The target is an aspartyl protease from Adonisia turfae.

Target sequence: MAKDSTVAVATAPVAATATGVARVPIIQRRGGTPVIAVNFNGRRYPMILDTGASHTHITRAMANDLGINVVGQASVATASNSRAVVDVGYVESISVGNITHRNLPVSIGDAVPIGLLGNDVYKNFDVILQVNSVEFRPR

Starting nanobody, numbered sequentially like the target: EVQLVESGGGLVQAGESLRLSCAASGSTSSIRNWGWYRQPPGKQREGVAAINRLSAGFYAESVKGRFAISKANAKNTVYLQMNSLRPEDTAVYYCKVNLPGSSYWGQGTQVTVSS

The two are predicted to dock like this:
């Protein structure tokens, strides 16, 4: 039990929640790949929907704008089939449609000009690409 | 327009503990999260621990299980409890706060761990 009632010891991150089917507009395409708006801490950012990415990646500009502290590093595969070391930080809130994650770990770097929305966000959903939207259906 | 003052550093022997404090003043109501960083001699500054408004804590792998971050909201103060200190923990420790669109750093406090 905490001795000082105003002192909070850090706790483990909270798991994601989601309900129902969500349809999210495609705001542009990059090389045929959908770009959708994703909310980070209540602010909208364009993100490439990358079904081949296991985890979500944000740019360093996004990390600075969002005030993300770096607390680790990870080794990730790059598009050139080499491995790179990237910074890792945690985002307080990520949401897209009705999907919400709190305290999600993200990699930080400038390998691409905008962020990549990875499978870590929608792994429990079927992802259905439509003409002008992406539909996230709970499994 | 946030000022940060770190304190609590010093010289200790390996295995001992220290508690660092970072007191924030100024426009503190907009602070989104707090971080501790350290710069070992001759090395780049690295992130050590972070805590958000909901008290979720995050740690570098090298300190997990030994260090604990906490905050006292009424005092606008963040703490880093450092247990089982090792010589490789020797560094200048910096507090950082992040606000929407800006961040502020403290001046640092030296921690030296002798073998």
């Amino acid at each position: 039990m905490a001795k000082d009632s105003t002192v909070a010891v850090a706790t483990a991150p909270v798991a994601a929640t989601a309900t129902g089917v969500a349809r999210v507009p495609i705001i542009q395409r990059r090389g045929g790949t959908p770009v959708i708006a994703v909310n980070f801490n209540g602010r909208r950012y364009p993100m490439i929907l990358d079904t081949g990415a296991s985890h979500t990646h944000i740019t360093r500009a996004m990390a600075n704008d969002l005030g993300i502290n770096v607390v680790g590093q990870a080794s990730v595969a790059t598009a050139s089939n080499s491995r790179a070391v990237v910074d890792v930080g945690y985002v307080e809130s990520i949401s897209v449609g009705n999907i919400t994650h709190r305290n999600l770990p993200v990699s930080i770097g400038d390998a691409v000009p905008i962020g990549l929305l990875g499978n870590d966000v929608y792994k429990n959903f079927d992802v259905i690409l439509q003409v002008n939207s992406v539909e996230f259906r709970p499994r | 327009e946030v000022q940060l003052v770190e304190s609590g550093g010093g010289l200790v022997q390996a295995g001992e503990s220290l508690r660092l404090s970072c007191a924030a003043s100024g426009s503190t109501s907009s602070i989104r999260n707090w971080g501790w960083y350290r710069q070992p001699p001759g090395k780049q500054r690295e992130g050590v621990a972070a805590i958000n408004r909901l008290s979720a804590g995050f740690y570098a792998e090298s300190v997990k299980g030994r260090f604990a971050i906490s905050k006292a909201n009424a005092k606008n103060t963040v703490y880093l409890q450092m247990n089982s200190l090792r010589p490789e923990d020797t560094a200048v420790y910096y507090c950082k706060v992040n606000l929407p669109g800006s961040s502020y750093w403290g001046q640092g406090t030296q921690v030296t761990v002798s073998s």

All structures and binding outcomes here are computed predictions, and none has been measured experimentally.

The first design, Gly35His/Ala56Gln, has much lower predicted affinity than the starting nanobody. Originally, Gly35 in CDR1 grazes target Asn69, and Ala56 in CDR2 lies near target Ala10, Thr11 and Asn103. With both enlarged, the nanobody cannot be placed reliably. Crowding is plausible, but either substitution could be responsible.

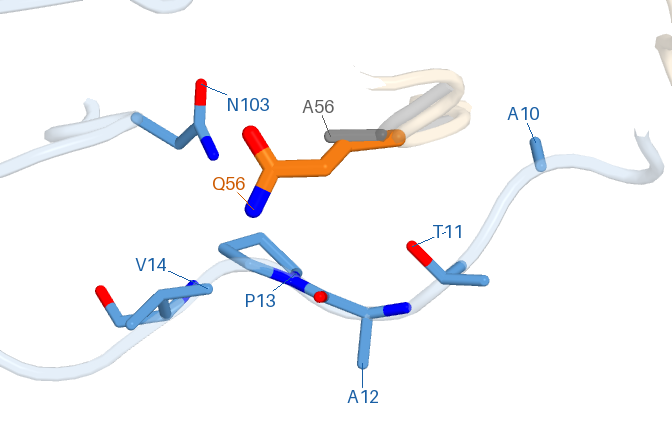
Ala56Gln overlaid on the earlier pose near target Ala10, Thr11 and Asn103, with the old side chain gray, the new one orange and target residues blue. These views use one predicted model apiece and draw its polar contacts as dashes; some don't hold up in repeat predictions, and the text doesn't count them.

Phe58Trp/Tyr59Phe is predicted to be strongly deleterious. In CDR2, Phe58 rests against target Pro13, Val71, Tyr90 and Asn103, while Tyr59 only brushes Ala10 and Val71. The variant has no dependable binding mode, perhaps because the larger indole fits poorly where the phenyl ring sat.

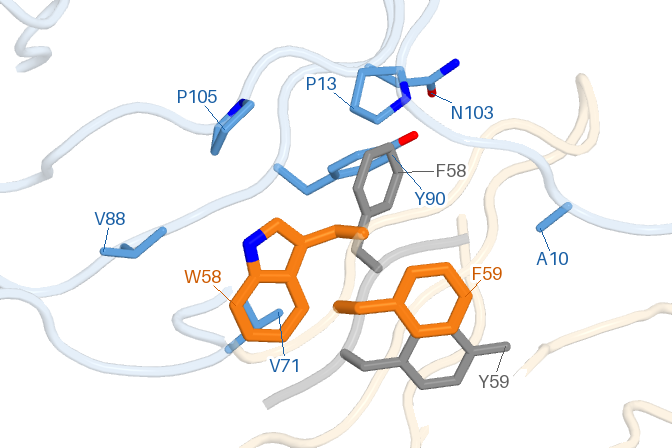
Phe58Trp/Tyr59Phe with target Pro13, Val71, Tyr90 and Asn103.

With Arg53Lys/Ser55Thr, the nanobody is expected to be a far weaker binder. Arg53 has no consistent target contact, and Ser55 forms a backbone hydrogen bond with target Thr11. Both substitutions are conservative, yet the placement becomes uncertain. Threonine's branching might strain CDR2, though the contacts do not establish a cause.

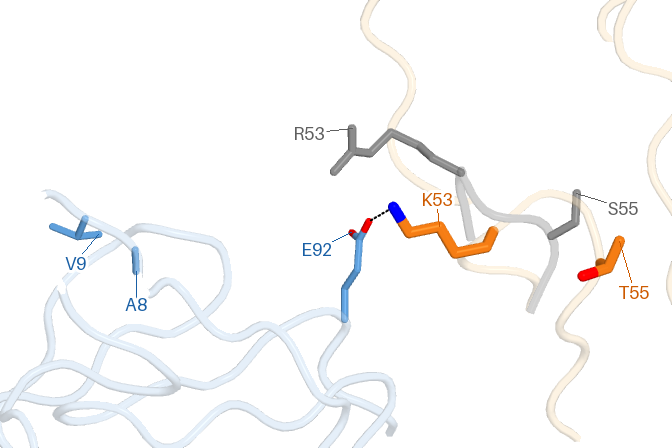
Arg53Lys/Ser55Thr with target Ala8, Val9 and Glu92.

Trp34Tyr/Leu54Met raises predicted affinity and becomes the current lead. Tyr34 keeps the backbone hydrogen bond that tryptophan made to target Asn69. Met54 lightly touches target Glu92, where leucine had no steady contact, while binder Phe58 loses its packing against target Val71. These small changes do not readily explain the gain.

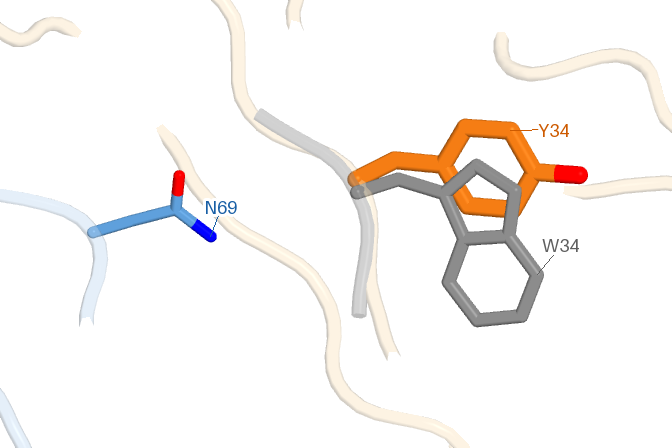
Trp34Tyr beside target Asn69.

On this new background, predicted affinity is much lower for Gly57Leu/Phe58Gln. Gly57 has no persistent contact in the current lead, but Phe58 lies against target Tyr90 and Asn103. No reliable complex emerges. Trading the aromatic ring for a flexible amide probably sacrifices packing, and leucine may also restrict the neighboring backbone.

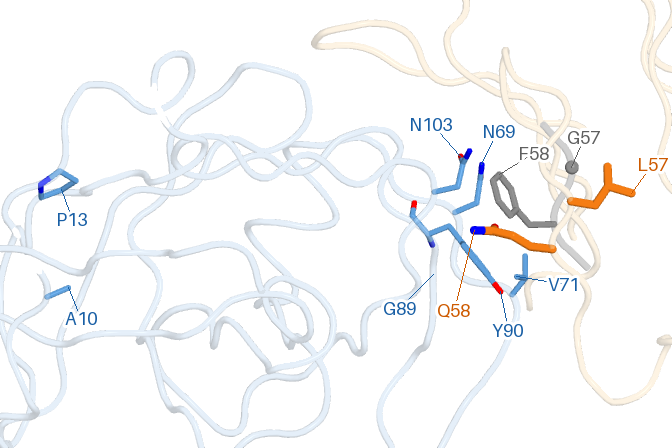
Gly57Leu/Phe58Gln with target Val71, Tyr90 and Asn103.

The Ser55Leu/Phe58Trp design is also expected to bind far more weakly. Ser55 now lacks a steady target contact, whereas Phe58 meets target Tyr90 and Asn103, and the variant's position is unresolved. Tryptophan at 58 has accompanied a large loss with different partners, which suggests that aromatic character alone is insufficient.

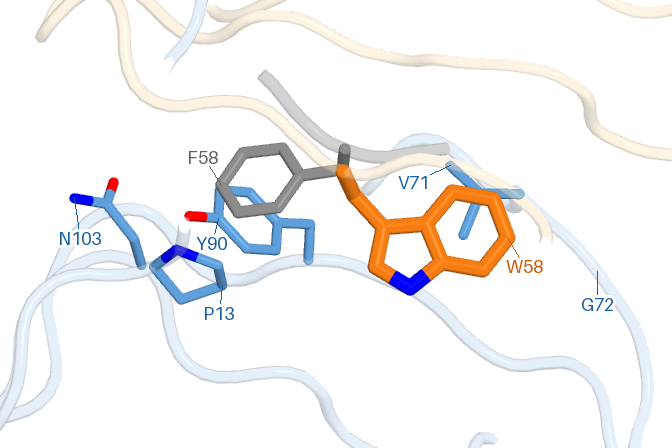
Phe58Trp with target Val71, Tyr90 and Asn103.

Tyr34Val/Gly57Ser is predicted to be beneficial and is carried forward. Val34 only skims target Asn69, giving up the backbone hydrogen bond, and position 57 has no steady contact before or after. The pose shifts, however, bringing binder Asn52 against target Glu92 and Phe58 back onto target Val71. The benefit may therefore come from reseating neighboring residues.

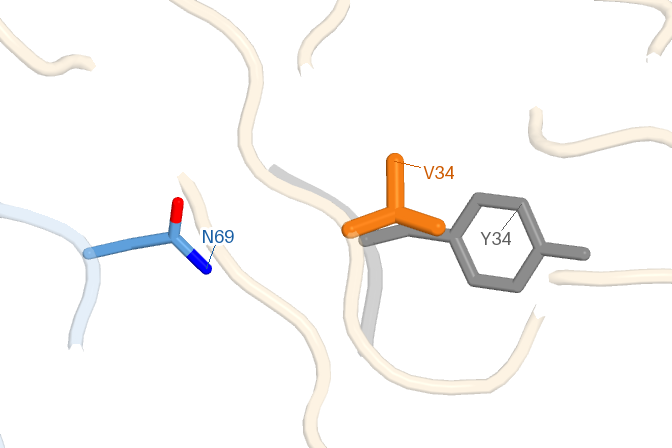
Tyr34Val beside target Asn69.

Gly35Leu/Asn52Arg sharply lowers predicted affinity. In the current lead, Gly35 sits close to target Asn69, while Asn52 in CDR2 contacts target Glu92 and hydrogen-bonds to Asn103. The variant cannot be positioned with confidence. Arginine could in principle pair with the glutamate, but it may be too long to preserve asparagine's hydrogen bond, and leucine adds bulk where there was no side chain.

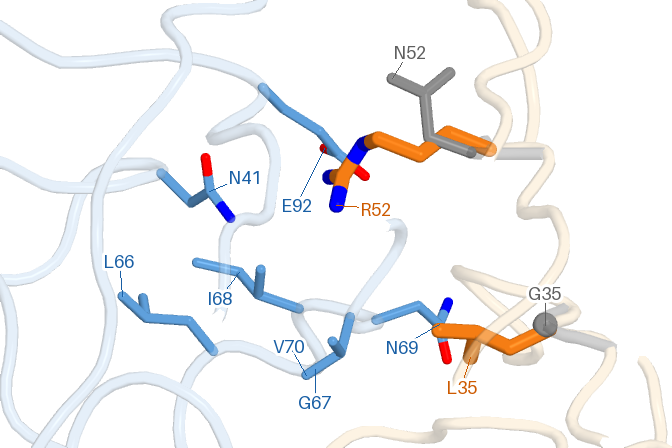
Gly35Leu/Asn52Arg overlaid on the earlier pose near target Asn69 and Glu92.

A much weaker binder is expected from Ala50Gln/Met54Asp. The methyl group of Ala50 nestles against target Asn69, while Met54 has no lasting contact in this pose. The substitutions leave no credible binding mode. Glutamine may overfill the space at 50, and aspartate may bring an unfavorable charge near target Glu92.

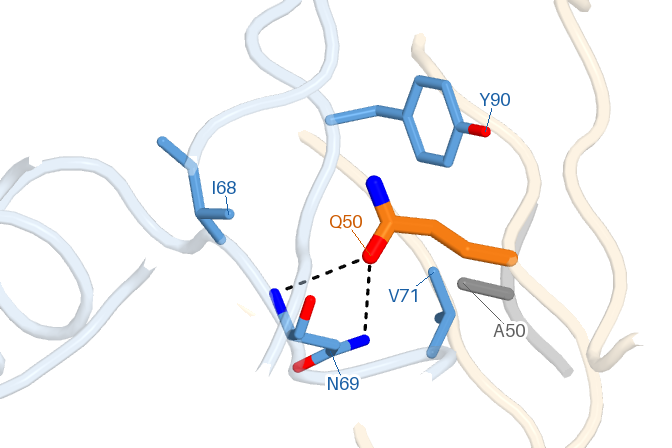
Ala50Gln with target Ile68, Asn69 and Val71.

For Met54Ile/Lys96Arg, predicted affinity is again far lower. Ile54 gains a faint contact with target Glu92, and in CDR3, Arg96 hydrogen-bonds to target Asn64 where lysine merely grazed Asn69. Meanwhile, binder Asn52 loses its hydrogen bond to target Asn103. A new bond at the substituted position apparently need not compensate for one lost elsewhere.

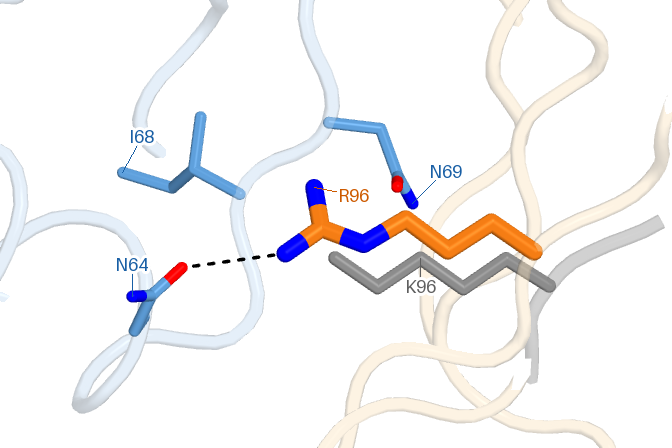
Lys96Arg with target Asn64, Ile68 and Asn69.

Tyr59Ala/Asn98Ala gives higher predicted affinity and takes over as the current lead. Ala59 brushes target Val71 as tyrosine did. In CDR3, Ala98 stays against target Gly67 but lacks asparagine's hydrogen bond to Asn69. Binder Asn33 also loses its bond to that residue, and Ala50 its packing there.

In exchange, framework Tyr37 packs against target Val70, and binder Gly47 and Gly101 form backbone hydrogen bonds with target Gly72 and Asn64, respectively. Smaller side chains may let the backbones approach more closely, though neither substitution can be credited alone.

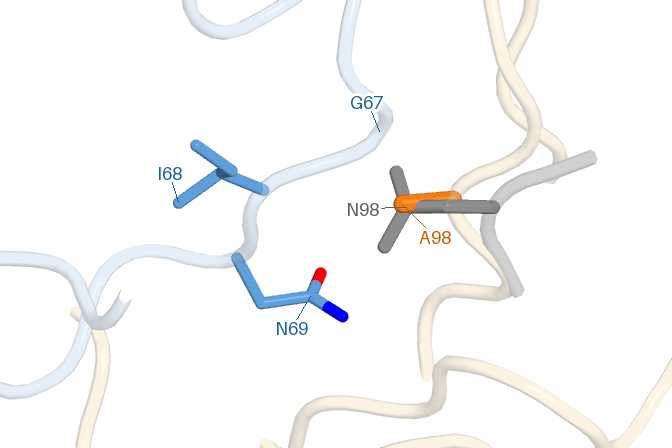
Asn98Ala with target Gly67, Ile68 and Asn69, the old binder overlaid on the new pose.

Asn33Leu/Ser102Val is predicted to be highly deleterious. Asn33 in CDR1 now makes only glancing contact with target Gly67 and Asn69, and Ser102 in CDR3 makes none consistently. With both turned hydrophobic, the placement is unreliable. Leucine may suit the nearby polar groups poorly, but such slight contacts explain little.

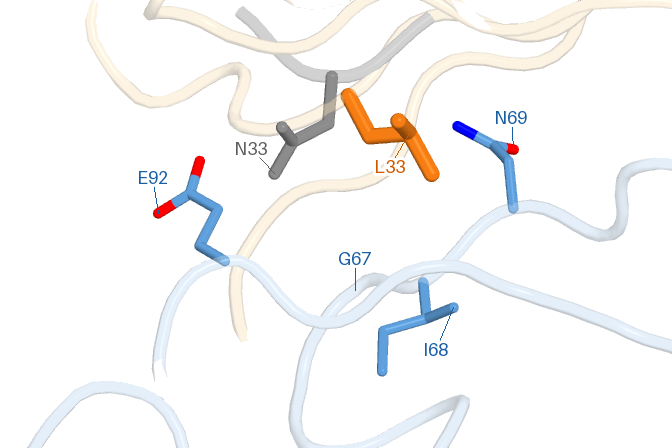
Asn33Leu overlaid on the earlier pose near target Gly67 and Asn69.

Predicted affinity falls steeply with Ala59Gly/Pro100Arg. Ala59 lies lightly on target Val71, and Pro100 skirts target Asn64, Asp65, Leu66 and Gly67, at the end of a helix. The variant finds no convincing pose. Removing proline and adding glycine both loosen a backbone, which could unsettle the nearby hydrogen bonds.

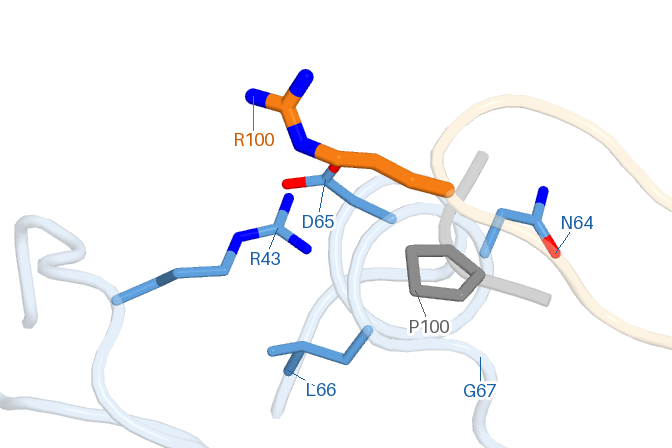
Pro100Arg with target Asn64, Asp65, Leu66 and Gly67.

Gly35Tyr/Ala56Ser is expected to be a much weaker binder. Gly35 borders target Asn69 and Ala56 grazes target Asn103, but the variant yields no trustworthy arrangement. Serine adds only a hydroxyl, so the large ring at 35 is the likelier cause, in keeping with the histidine and leucine designs.

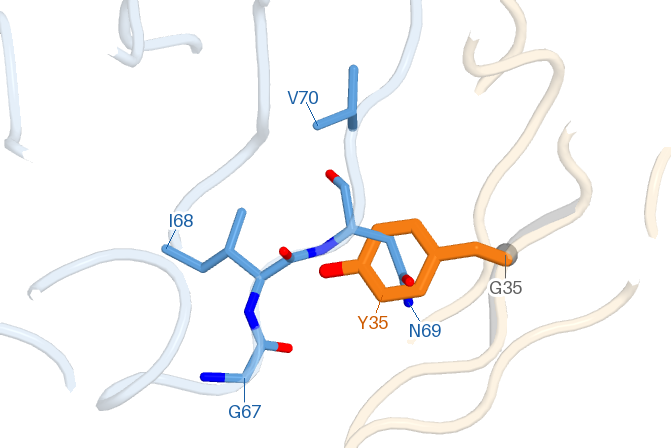
Gly35Tyr overlaid on the earlier pose near target Gly67, Asn69 and Val70.

The Arg53His/Pro100Lys design has far lower predicted affinity. In the current lead, Arg53 lies against target Glu92 and forms a salt bridge with it; histidine retains only a hydrogen bond. Lys100 loses proline's light contact with the target helix. The hydrogen bonds from binder Gly47, Asn52 and Gly101 to target Gly72, Asn103 and Asn64 also disappear, suggesting that the disturbance spreads across the interface.

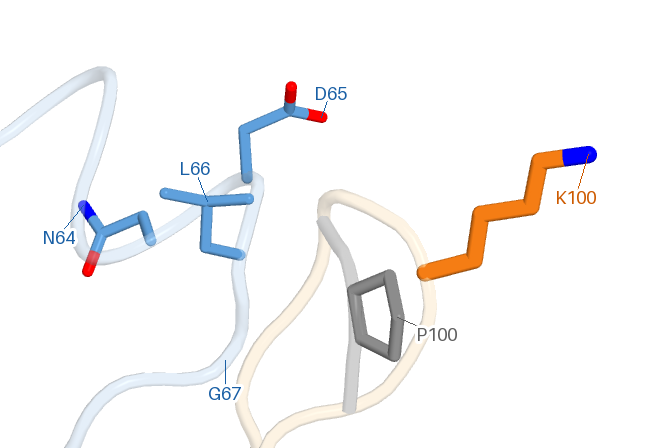
Pro100Lys with target Asn64, Asp65, Leu66 and Gly67.

Ala56Arg/Lys96Arg is predicted to be about neutral, so the current lead stays. Arg56 packs against target Asn103, which alanine only brushed. Arg96 replaces lysine's slight contact with hydrogen bonds to target Asn69 and the backbone of Ile68. Both positions can thus accommodate arginine here, but the costs of ordering and desolvating long, charged side chains may offset the added contacts.

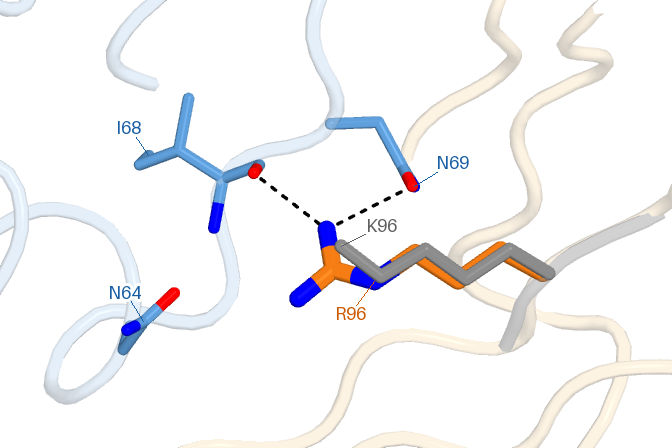
Lys96Arg with target Asn64, Ile68 and Asn69.

Gly35Asn/Ala59Val is predicted to be strongly deleterious. The original residues lightly touch target Asn69 and Val71, respectively, and their replacement leaves the binding mode undefined. Aromatic, aliphatic and polar residues at 35 have all accompanied large losses, hinting at a need for glycine, although each came with another substitution.

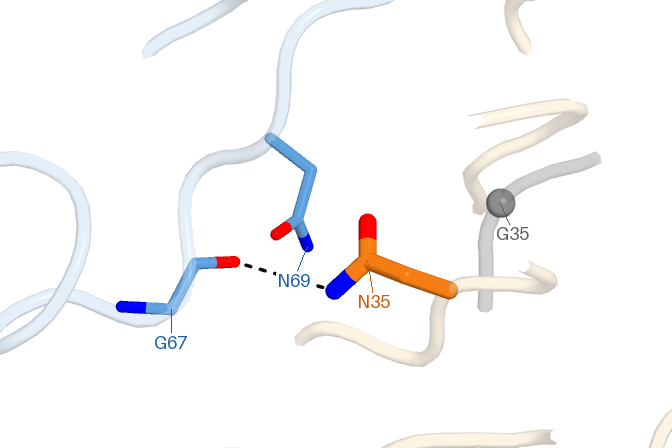
Gly35Asn with target Gly67 and Asn69.

Ser55Gly/Ser57Ala leaves predicted affinity essentially unchanged and is not adopted. Neither CDR2 position contacts the target steadily, before or after. Their hydroxyls appear dispensable when the replacements stay small.

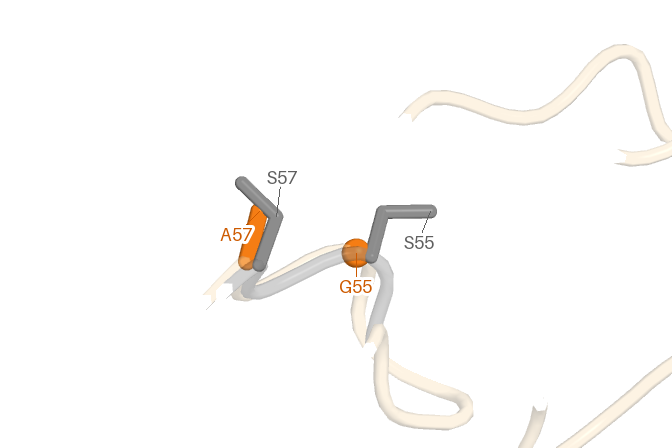
Ser55Gly/Ser57Ala, with no target residue close enough to be drawn.

The best design overall carries Trp34Val/Leu54Met/Gly57Ser/Tyr59Ala/Asn98Ala relative to the start. Its predicted affinity is much higher, and its interface is modelled with confidence.

Final sequence: EVQLVESGGGLVQAGESLRLSCAASGSTSSIRNVGWYRQPPGKQREGVAAINRMSASFAAESVKGRFAISKANAKNTVYLQMNSLRPEDTAVYYCKVALPGSSYWGQGTQVTVSS

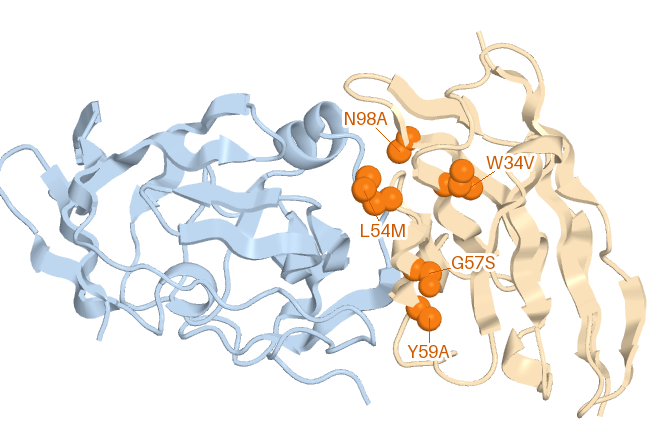
The whole final complex, with the target pale blue, the binder pale orange and side chains that differ from the start as orange spheres.

Against this target, the predictions favor a binder that fits closely along target Asn64 to Gly72 and also engages Tyr90, Glu92 and Asn103. Framework Tyr37 supplies a ring that packs against target Asn69 and Val70, and hydrogen-bonds to the former and to the backbone of the latter. Binder Phe58 provides a moderately sized aromatic surface for target Val71, Tyr90 and Asn103. The short amide of Asn52 reaches target Asn103, and the positive charge of Arg53 complements target Glu92.

Around these, small residues are favored: binder Gly47 and Gly101 make backbone hydrogen bonds, Ala60 and Ala98 rest on target Val71 and Gly67, and the best design has alanine at 59 and small side chains at 55 and 57. The predictions argue against enlarging binder Gly35 or Ala50, replacing Phe58 or Pro100, or disturbing Asn52 and Arg53, though all of this evidence comes from paired substitutions. They favor preserving the overall fit above adding long side chains for extra contacts.